The target is the HNH endonuclease from Skunavirus.

Target sequence: MFKIYKEKYVVYDNGDVYIIGTKEVRKLKPWVTNSDYKQVNINRKSEYLHRVIIEAFRGKSDMQVDHIDGNKNNNTLKNLQYLTQQENTAKSIGYKVEYDGKVYNSMAALARELGMSAAGVRKQFQRSGFLRGKEIIKK

Starting minibinder sequence: MKYIYYFKEENGKPKKVDKLPNVKVKPGKPYKVEIDGEFYLVINLEKMSKKAREGLFDILKDEIEEQ

In silico complex, binder last:
Amino acid sequence: MFKIYKEKYVVYDNGDVYIIGTKEVRKLKPWVTNSDYKQVNINRKSEYLHRVIIEAFRGKSDMQVDHIDGNKNNNTLKNLQYLTQQENTAKSIGYKVEYDGKVYNSMAALARELGMSAAGVRKQFQRSGFLRGKEIIKK
Amino acid sequence: MKYIYYFKEENGKPKKVDKLPNVKVKPGKPYKVEIDGEFYLVINLEKMSKKAREGLFDILKDEIEEQ
Repeated sequence: MFKIYKEKYVVYDNGDVYIIGTKEVRKLKPWVTNSDYKQVNINRKSEYLHRVIIEAFRGKSDMQVDHIDGNKNNNTLKNLQYLTQQENTAKSIGYKVEYDGKVYNSMAALARELGMSAAGVRKQFQRSGFLRGKEIIKK
Repeated sequence: MKYIYYFKEENGKPKKVDKLPNVKVKPGKPYKVEIDGEFYLVINLEKMSKKAREGLFDILKDEIEEQ
């Protein structure tokens, strides 16, 4: 599956990008800098490859782009997502939990579902690993 | 103008069509046009070199063959 990007690029959902010229059609060769993210030149500006891919298929957004499997070299569209500020916080500093047969993205998400404070739920977890007689399982 | 490729997107897949809807295009500059809720990829191949045309067909061949 492909999209036209910025009027002269073909962007594939596998993470490949081509520039369409009158003399040749050329696959862009990404490079990696100190950030470990792949970059390509788009209209004489360096762009993150993950940004190019996700914007081509899902539109532009100011949200952060996340590599779902954590592999910065995997810029397939299915491995990319826009994150809300809340989801990014949970991924960077927290872990998923299972409670009463349901999986939550964070202890805070579990607390919100139960109408409890996140601090209170964390205290119960640290003390016993149980909340209301049911186990909280760290994922 | 010898070659014009039109691709219509259906269910997230491009589909080759034979006729350009009343639109003029610059050689080698692709664009996407929407007509009656359908999306088309339009590209004028006339002044593209043989190498450029072959390269374009190579990158699009899997999408075309789903027709």

All structures and binding outcomes described here are computed predictions rather than measurements.

In the first round, Leu41Asp + Leu56Gln ranks lower than the starting binder, which serves as the template. The binder's Leu41, on strand 4, rests against target Phe2 and Ile4, while Leu56, on its helix, only grazes target Ile20 and Val25. The variant cannot be placed reliably. A charge beside hydrophobic side chains is a plausible cost, but the two mutations cannot be separated.

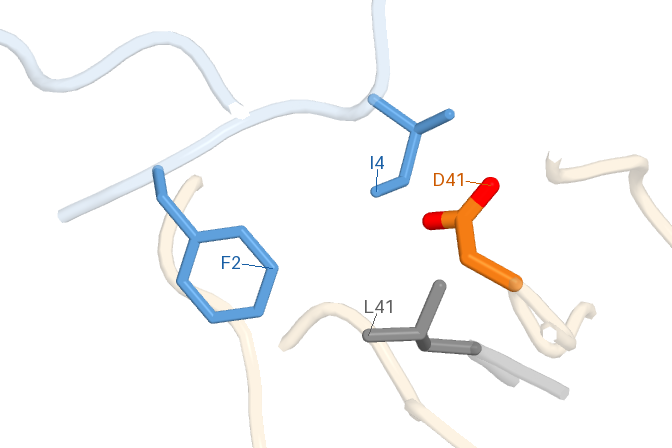
Leu41Asp laid onto the template's pose near target Phe2 and Ile4, with the old side chain gray, the new one orange and target residues blue. The close-ups each come from a single predicted structure, whose polar contacts are dashed; some don't hold up in repeat predictions, and the text doesn't count them.

Ala52Asn + Glu63Val, both on the helix, is disfavored by the calculation. In the template, Ala52 lies against target Lys23 and Glu24, and Glu63 touches target Phe2 and hydrogen-bonds to the backbone of Met1. No dependable pose emerges, so crowding at position 52 and loss of that hydrogen bond remain conjectures.

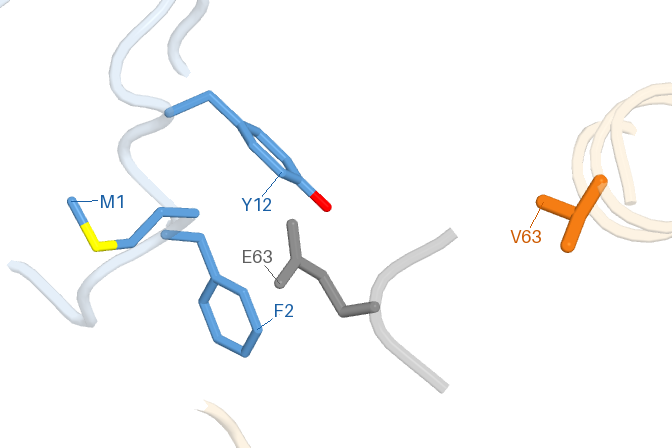
Glu63Val laid onto the template's pose, with target Met1, Phe2 and Tyr12.

With Pro30Leu, on strand 3, predicted affinity increases, and the variant becomes the template. Proline contacts target Ile4, Glu7, Lys8 and Ile20; leucine keeps both isoleucine contacts and forms a backbone-to-backbone hydrogen bond with Glu7. The pose shifts, bringing binder Tyr31 against target Glu7 and giving binder Ser49 another hydrogen bond to the backbone of target Thr22. Leucine probably suits the site because it combines a hydrophobic side chain with the backbone NH that proline lacks.

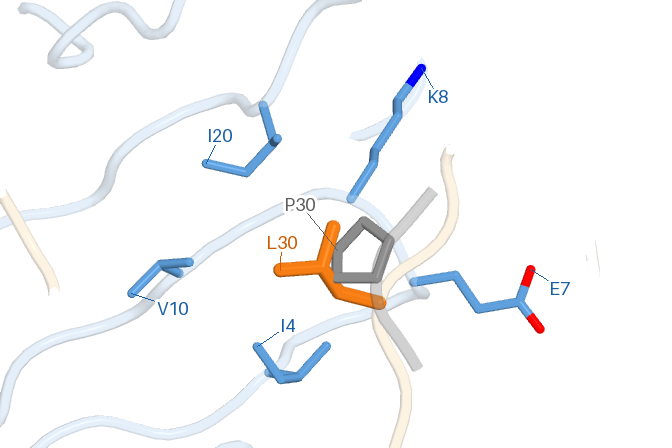
Pro30Leu among target Ile4, Glu7, Lys8, Val10 and Ile20.

Glu9Leu + Leu60Ser is predicted to be highly damaging. The template's Glu9, on strand 1, forms a salt bridge with target Lys3, and its helical Leu60 leans on target Phe2. The variant's placement is uncertain, but leucine cannot form a salt bridge and serine offers an aromatic ring little surface, so either change could contribute.

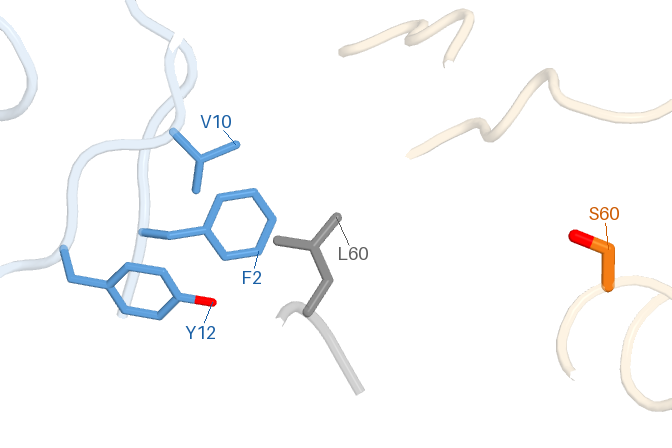
Leu60Ser laid onto the template's pose, with target Phe2, Val10 and Tyr12.

Gly55Lys + Glu63Asn is predicted to be tolerated, ranking about level with the template, and is not retained. On the helix, Lys55 lies against target Val25, which glycine scarcely reaches, while Asn63 trades contacts with target Met1 and Phe2 for Tyr12. These gains and losses may offset one another.

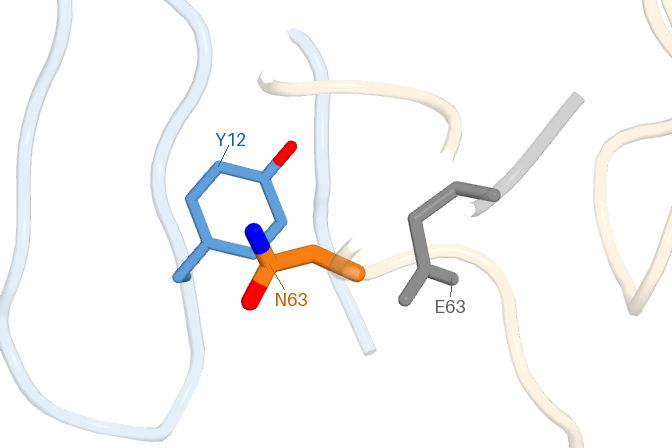
Glu63Asn beside target Tyr12, with the old binder laid onto the new pose.

Predicted binding is much stronger with Pro14Leu + Lys32Glu, and both mutations are carried forward. Position 14, on strand 2, contacts target Phe2 before and after. On strand 3, Lys32 holds a positive charge near target Lys3, whereas Glu32 forms a salt bridge with it and hydrogen-bonds to the backbone of target Ile4. Binder Glu9 loses its own bridge to that lysine, and binder Lys51 gains one with target Glu24. Replacing repulsion with attraction is an appealing explanation, although the share due to Leu14 is unknown.

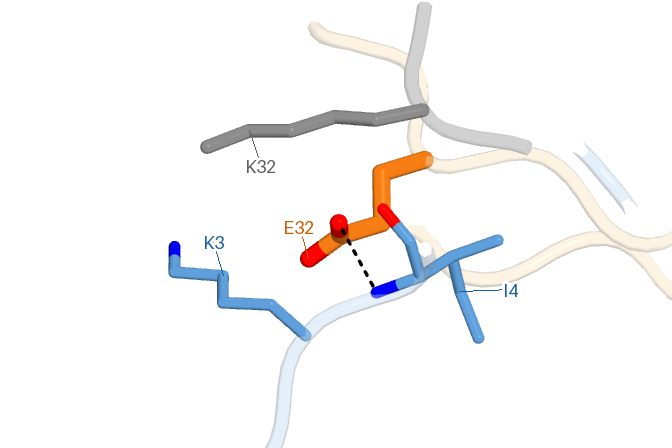
Lys32Glu with target Lys3 and Ile4.

In the next round, Leu30Trp + Lys47His ranks far lower. Tryptophan still reaches target Ile4 and Ile20, but the backbone hydrogen bond with target Glu7 disappears, as does the packing of binder Lys29 and Tyr31 against that residue. Loop position 47 stays at the fringe of target Thr22. The bulky ring may pry strand 3 away from the target.

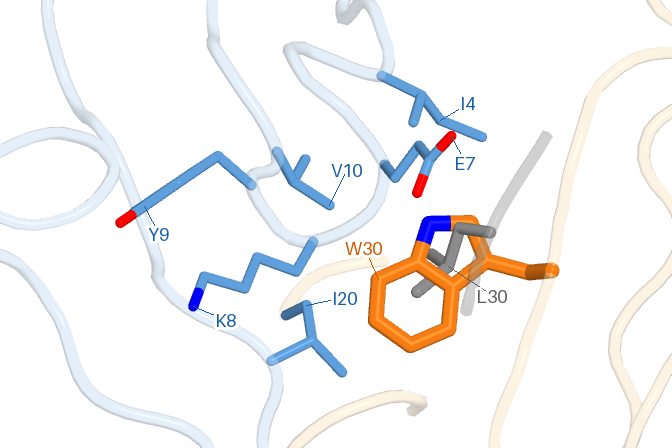
Leu30Trp among target Ile4, Glu7, Lys8, Tyr9, Val10 and Ile20.

The calculation strongly disfavors Leu30Asp + Glu32Trp. It yields no trustworthy pose, leaving only the template's contacts as a guide. Aspartate would put a charge where Leu30 meets target Ile4 and Ile20, and tryptophan would remove the carboxylate that pairs with target Lys3. Both seem poor chemical matches.

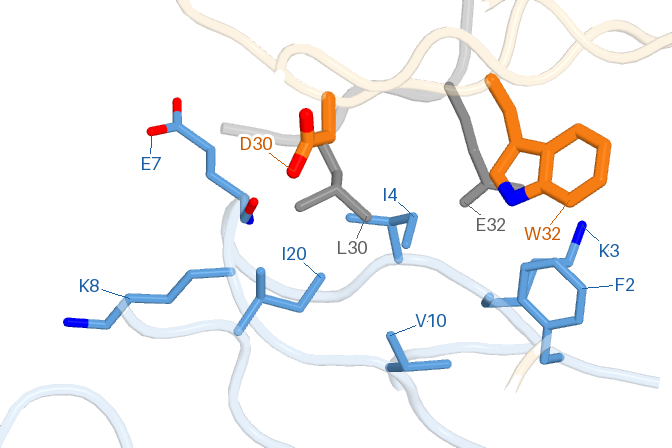
Leu30Asp + Glu32Trp with target residues including Lys3, Ile4, Glu7 and Ile20.

With Lys29Trp + Tyr31Asn, both on strand 3, predicted affinity decreases. Trp29 keeps contact with target Glu7 and removes a like charge near target Lys8, but Asn31 largely loses tyrosine's contact with Glu7. The salt bridge between binder Glu32 and target Lys3 also goes. These losses appear to outweigh any relief of repulsion.

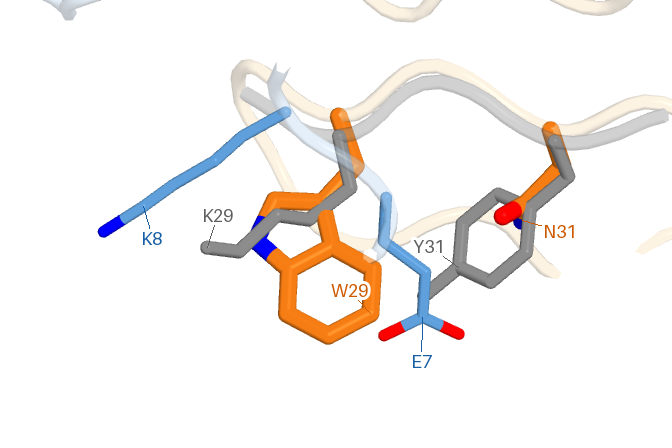
Lys29Trp + Tyr31Asn beside target Glu7 and Lys8.

The single mutation Ala52Asp makes predicted binding much weaker. Alanine fits against Lys23 and Glu24 in a target loop. Aspartate contacts target Ile20, Gly21 and Glu24 and hydrogen-bonds to the backbone of Gly21 and Val25, yet binder Ser49 loses its backbone pairing with target Thr22. The larger, charged side chain probably disturbs the fit between the two loops, at a cost its new bonds do not repay.

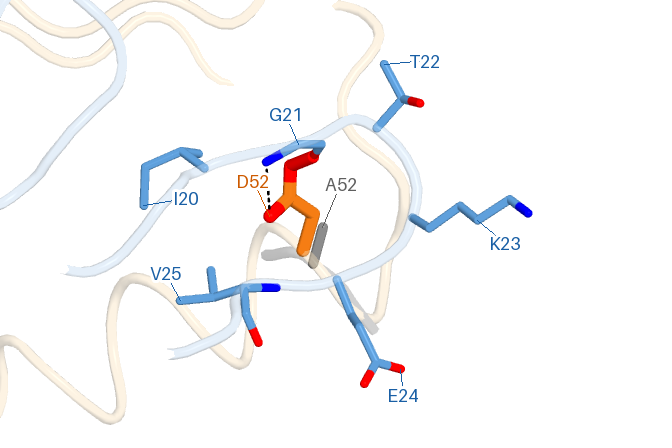
Ala52Asp beside the target segment from Ile20 to Val25.

Lys47Tyr + Leu60Met ranks lower than the template. Tyr47, like lysine, hardly meets target Thr22, and Met60 preserves leucine's contact with target Phe2. The contacts do not explain the decline.

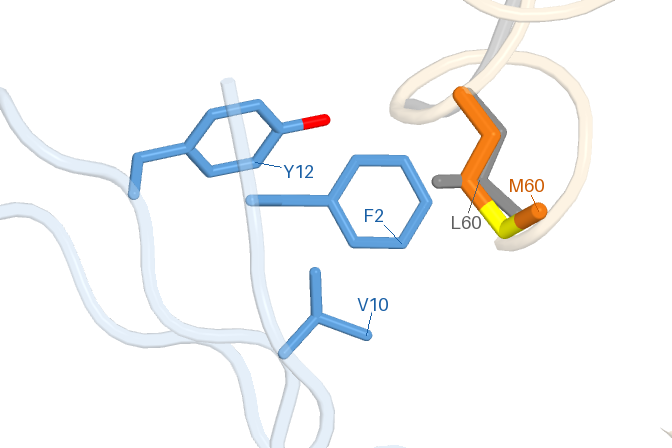
Leu60Met with target Phe2, Val10 and Tyr12.

For Leu30Met + Ile59Leu, predicted affinity is essentially unchanged, and the template stays. Met30 retains the contacts with target Ile4 and Ile20 and the backbone bond with Glu7. On the helix, Leu59 still covers target Val10 and Tyr18, loses Val25, and rests against Tyr12 in place of a hydrogen bond. Both sites seem to accept a hydrophobic residue of similar size.

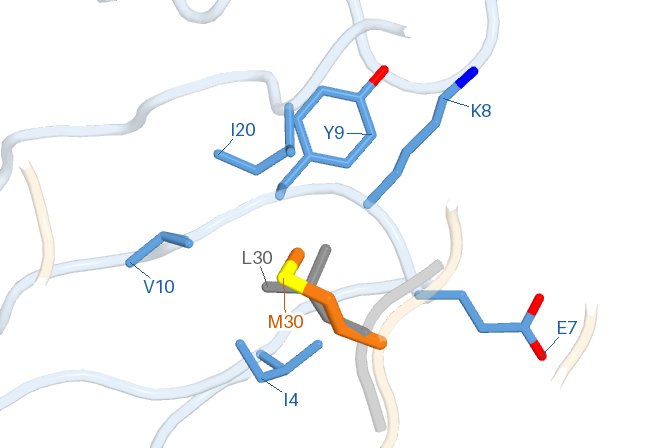
Leu30Met among target Ile4, Glu7, Lys8, Tyr9, Val10 and Ile20.

Leu56Phe + Leu60Tyr is heavily disfavored by the calculation. Phe56 gives up the contact that leucine makes with target Ile20 in this template. Tyr60 keeps target Phe2 and extends to Val10, which binder Ile59 no longer touches. The hydrogen bond from binder Glu32 to target Ile4 and the bridge from binder Lys51 to target Glu24 are also lost, suggesting that the two rings together are too bulky for this face of the helix.

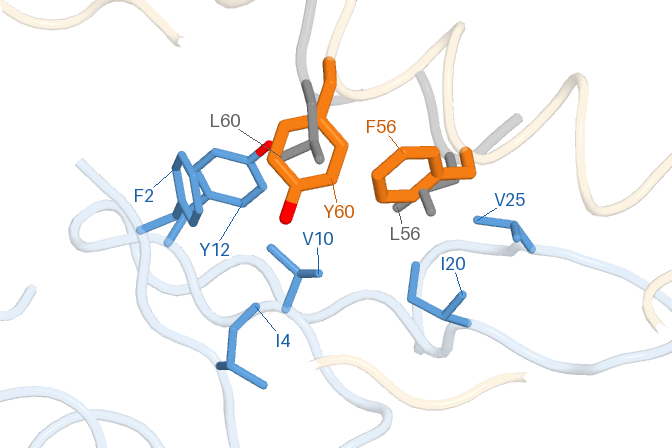
Leu56Phe + Leu60Tyr with target Phe2, Ile4, Val10, Tyr12, Ile20 and Val25.

Predicted affinity decreases sharply with Ala52Leu + Leu56Val. Val56 maintains the contact with target Ile20, and Leu52 adds target Ile20 and Val25 to alanine's partners, but binder Ser49 loses its hydrogen bonds to target Thr22. The resemblance to Ala52Asp points to a size limit at position 52, though Val56 may share responsibility.

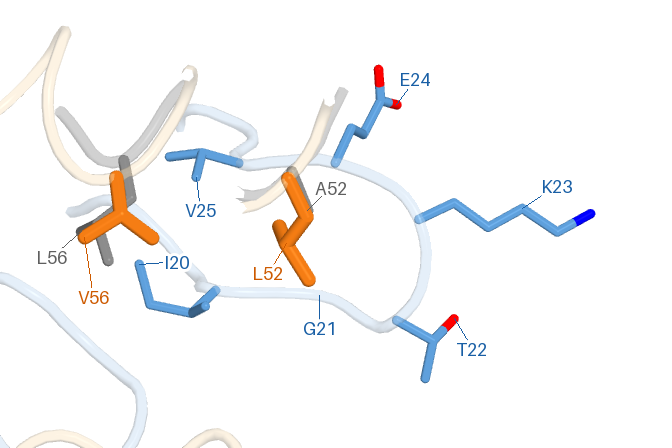
Ala52Leu + Leu56Val beside the target segment from Ile20 to Val25.

Tyr31Arg + Glu63Tyr is predicted to be advantageous and becomes the template. Glu63 touches only target Phe2 in the preceding template, whereas Tyr63 lies against Met1, Phe2 and Tyr12 and hydrogen-bonds to the Met1 backbone. Arg31 merely brushes target Ile4 and Glu7, and binder Glu32 loses its salt bridge with target Lys3. The broader aromatic contact at position 63 is the likelier source of the gain, but neither mutation is tested alone.

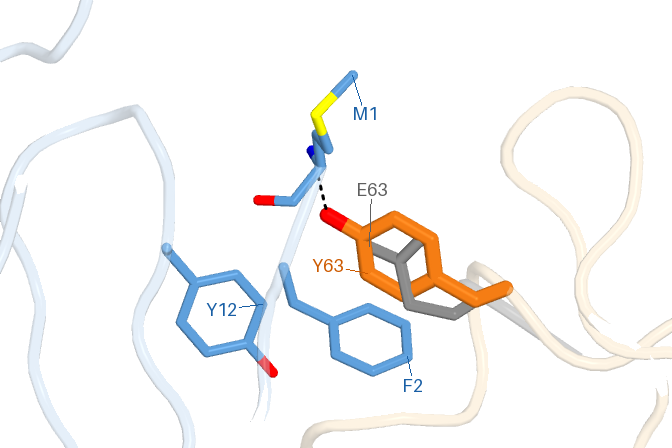
Glu63Tyr with target Met1, Phe2 and Tyr12.

Lys47Arg + Leu56His ranks far lower than this template. Position 47 remains marginal to target Thr22, and histidine touches target Ile20 as leucine does, so the contacts give no clear reason. A polar ring may be costly in this hydrophobic setting.

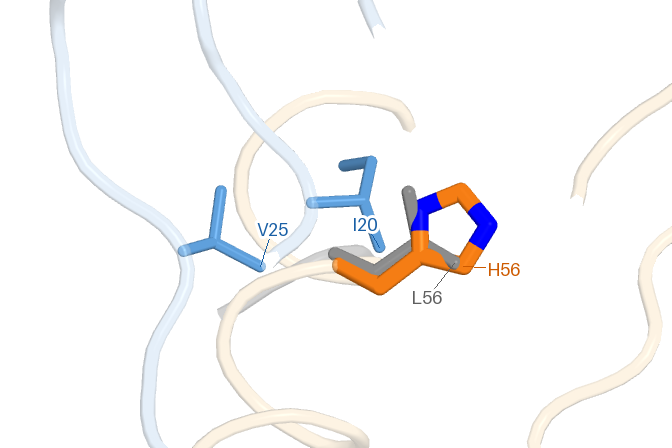
Leu56His with target Ile20 and Val25.

The best design overall carries Pro14Leu + Pro30Leu + Tyr31Arg + Lys32Glu + Glu63Tyr. It ranks far higher than the starting binder, and its interface is predicted with confidence.

Final sequence: MKYIYYFKEENGKLKKVDKLPNVKVKPGKLREVEIDGEFYLVINLEKMSKKAREGLFDILKDYIEEQ

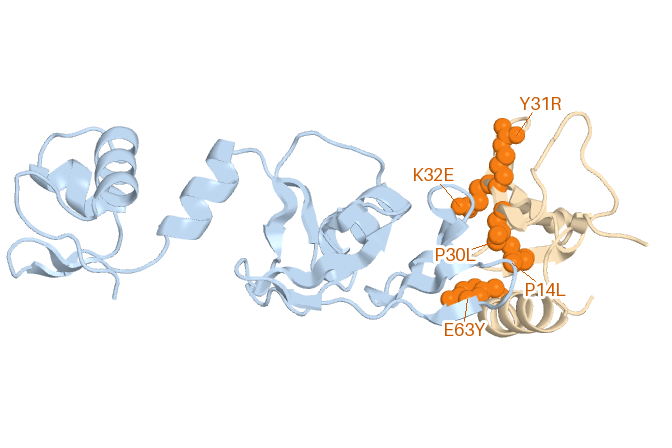
The whole final complex, with the target pale blue, the binder pale orange and side chains that differ from the start as orange spheres.

The predictions favor a binder that covers the target's hydrophobic strand residues with medium-sized nonpolar side chains. Binder Leu14, Leu41 and Leu60 meet target Phe2, binder Leu30 spans target Ile4 and Ile20, binder Leu56 adds to the cover on that same Ile20, and binder Ile59 meets target Val10 and Tyr18. Methionine at 30 with leucine at 59 is tolerated. Backbone hydrogen bonds flank this patch, from binder Leu30 to target Glu7 and from binder Ser49 to target Thr22, and the latter appears to need a residue as small as alanine at 52.

At the edges, the favored design has tyrosine at 63 against target Met1, Phe2 and Tyr12, lysine at 51 paired with target Glu24, and glutamate rather than lysine at 32, where it bonds to the backbone of target Ile4 even without a salt bridge. The predictions argue against proline at 30 and larger residues at 52. With less certainty, because the mutations come in pairs, they also argue against polar or charged residues at 30, 41, 56 and 60, and against aromatic rings at 30, 56 and 60.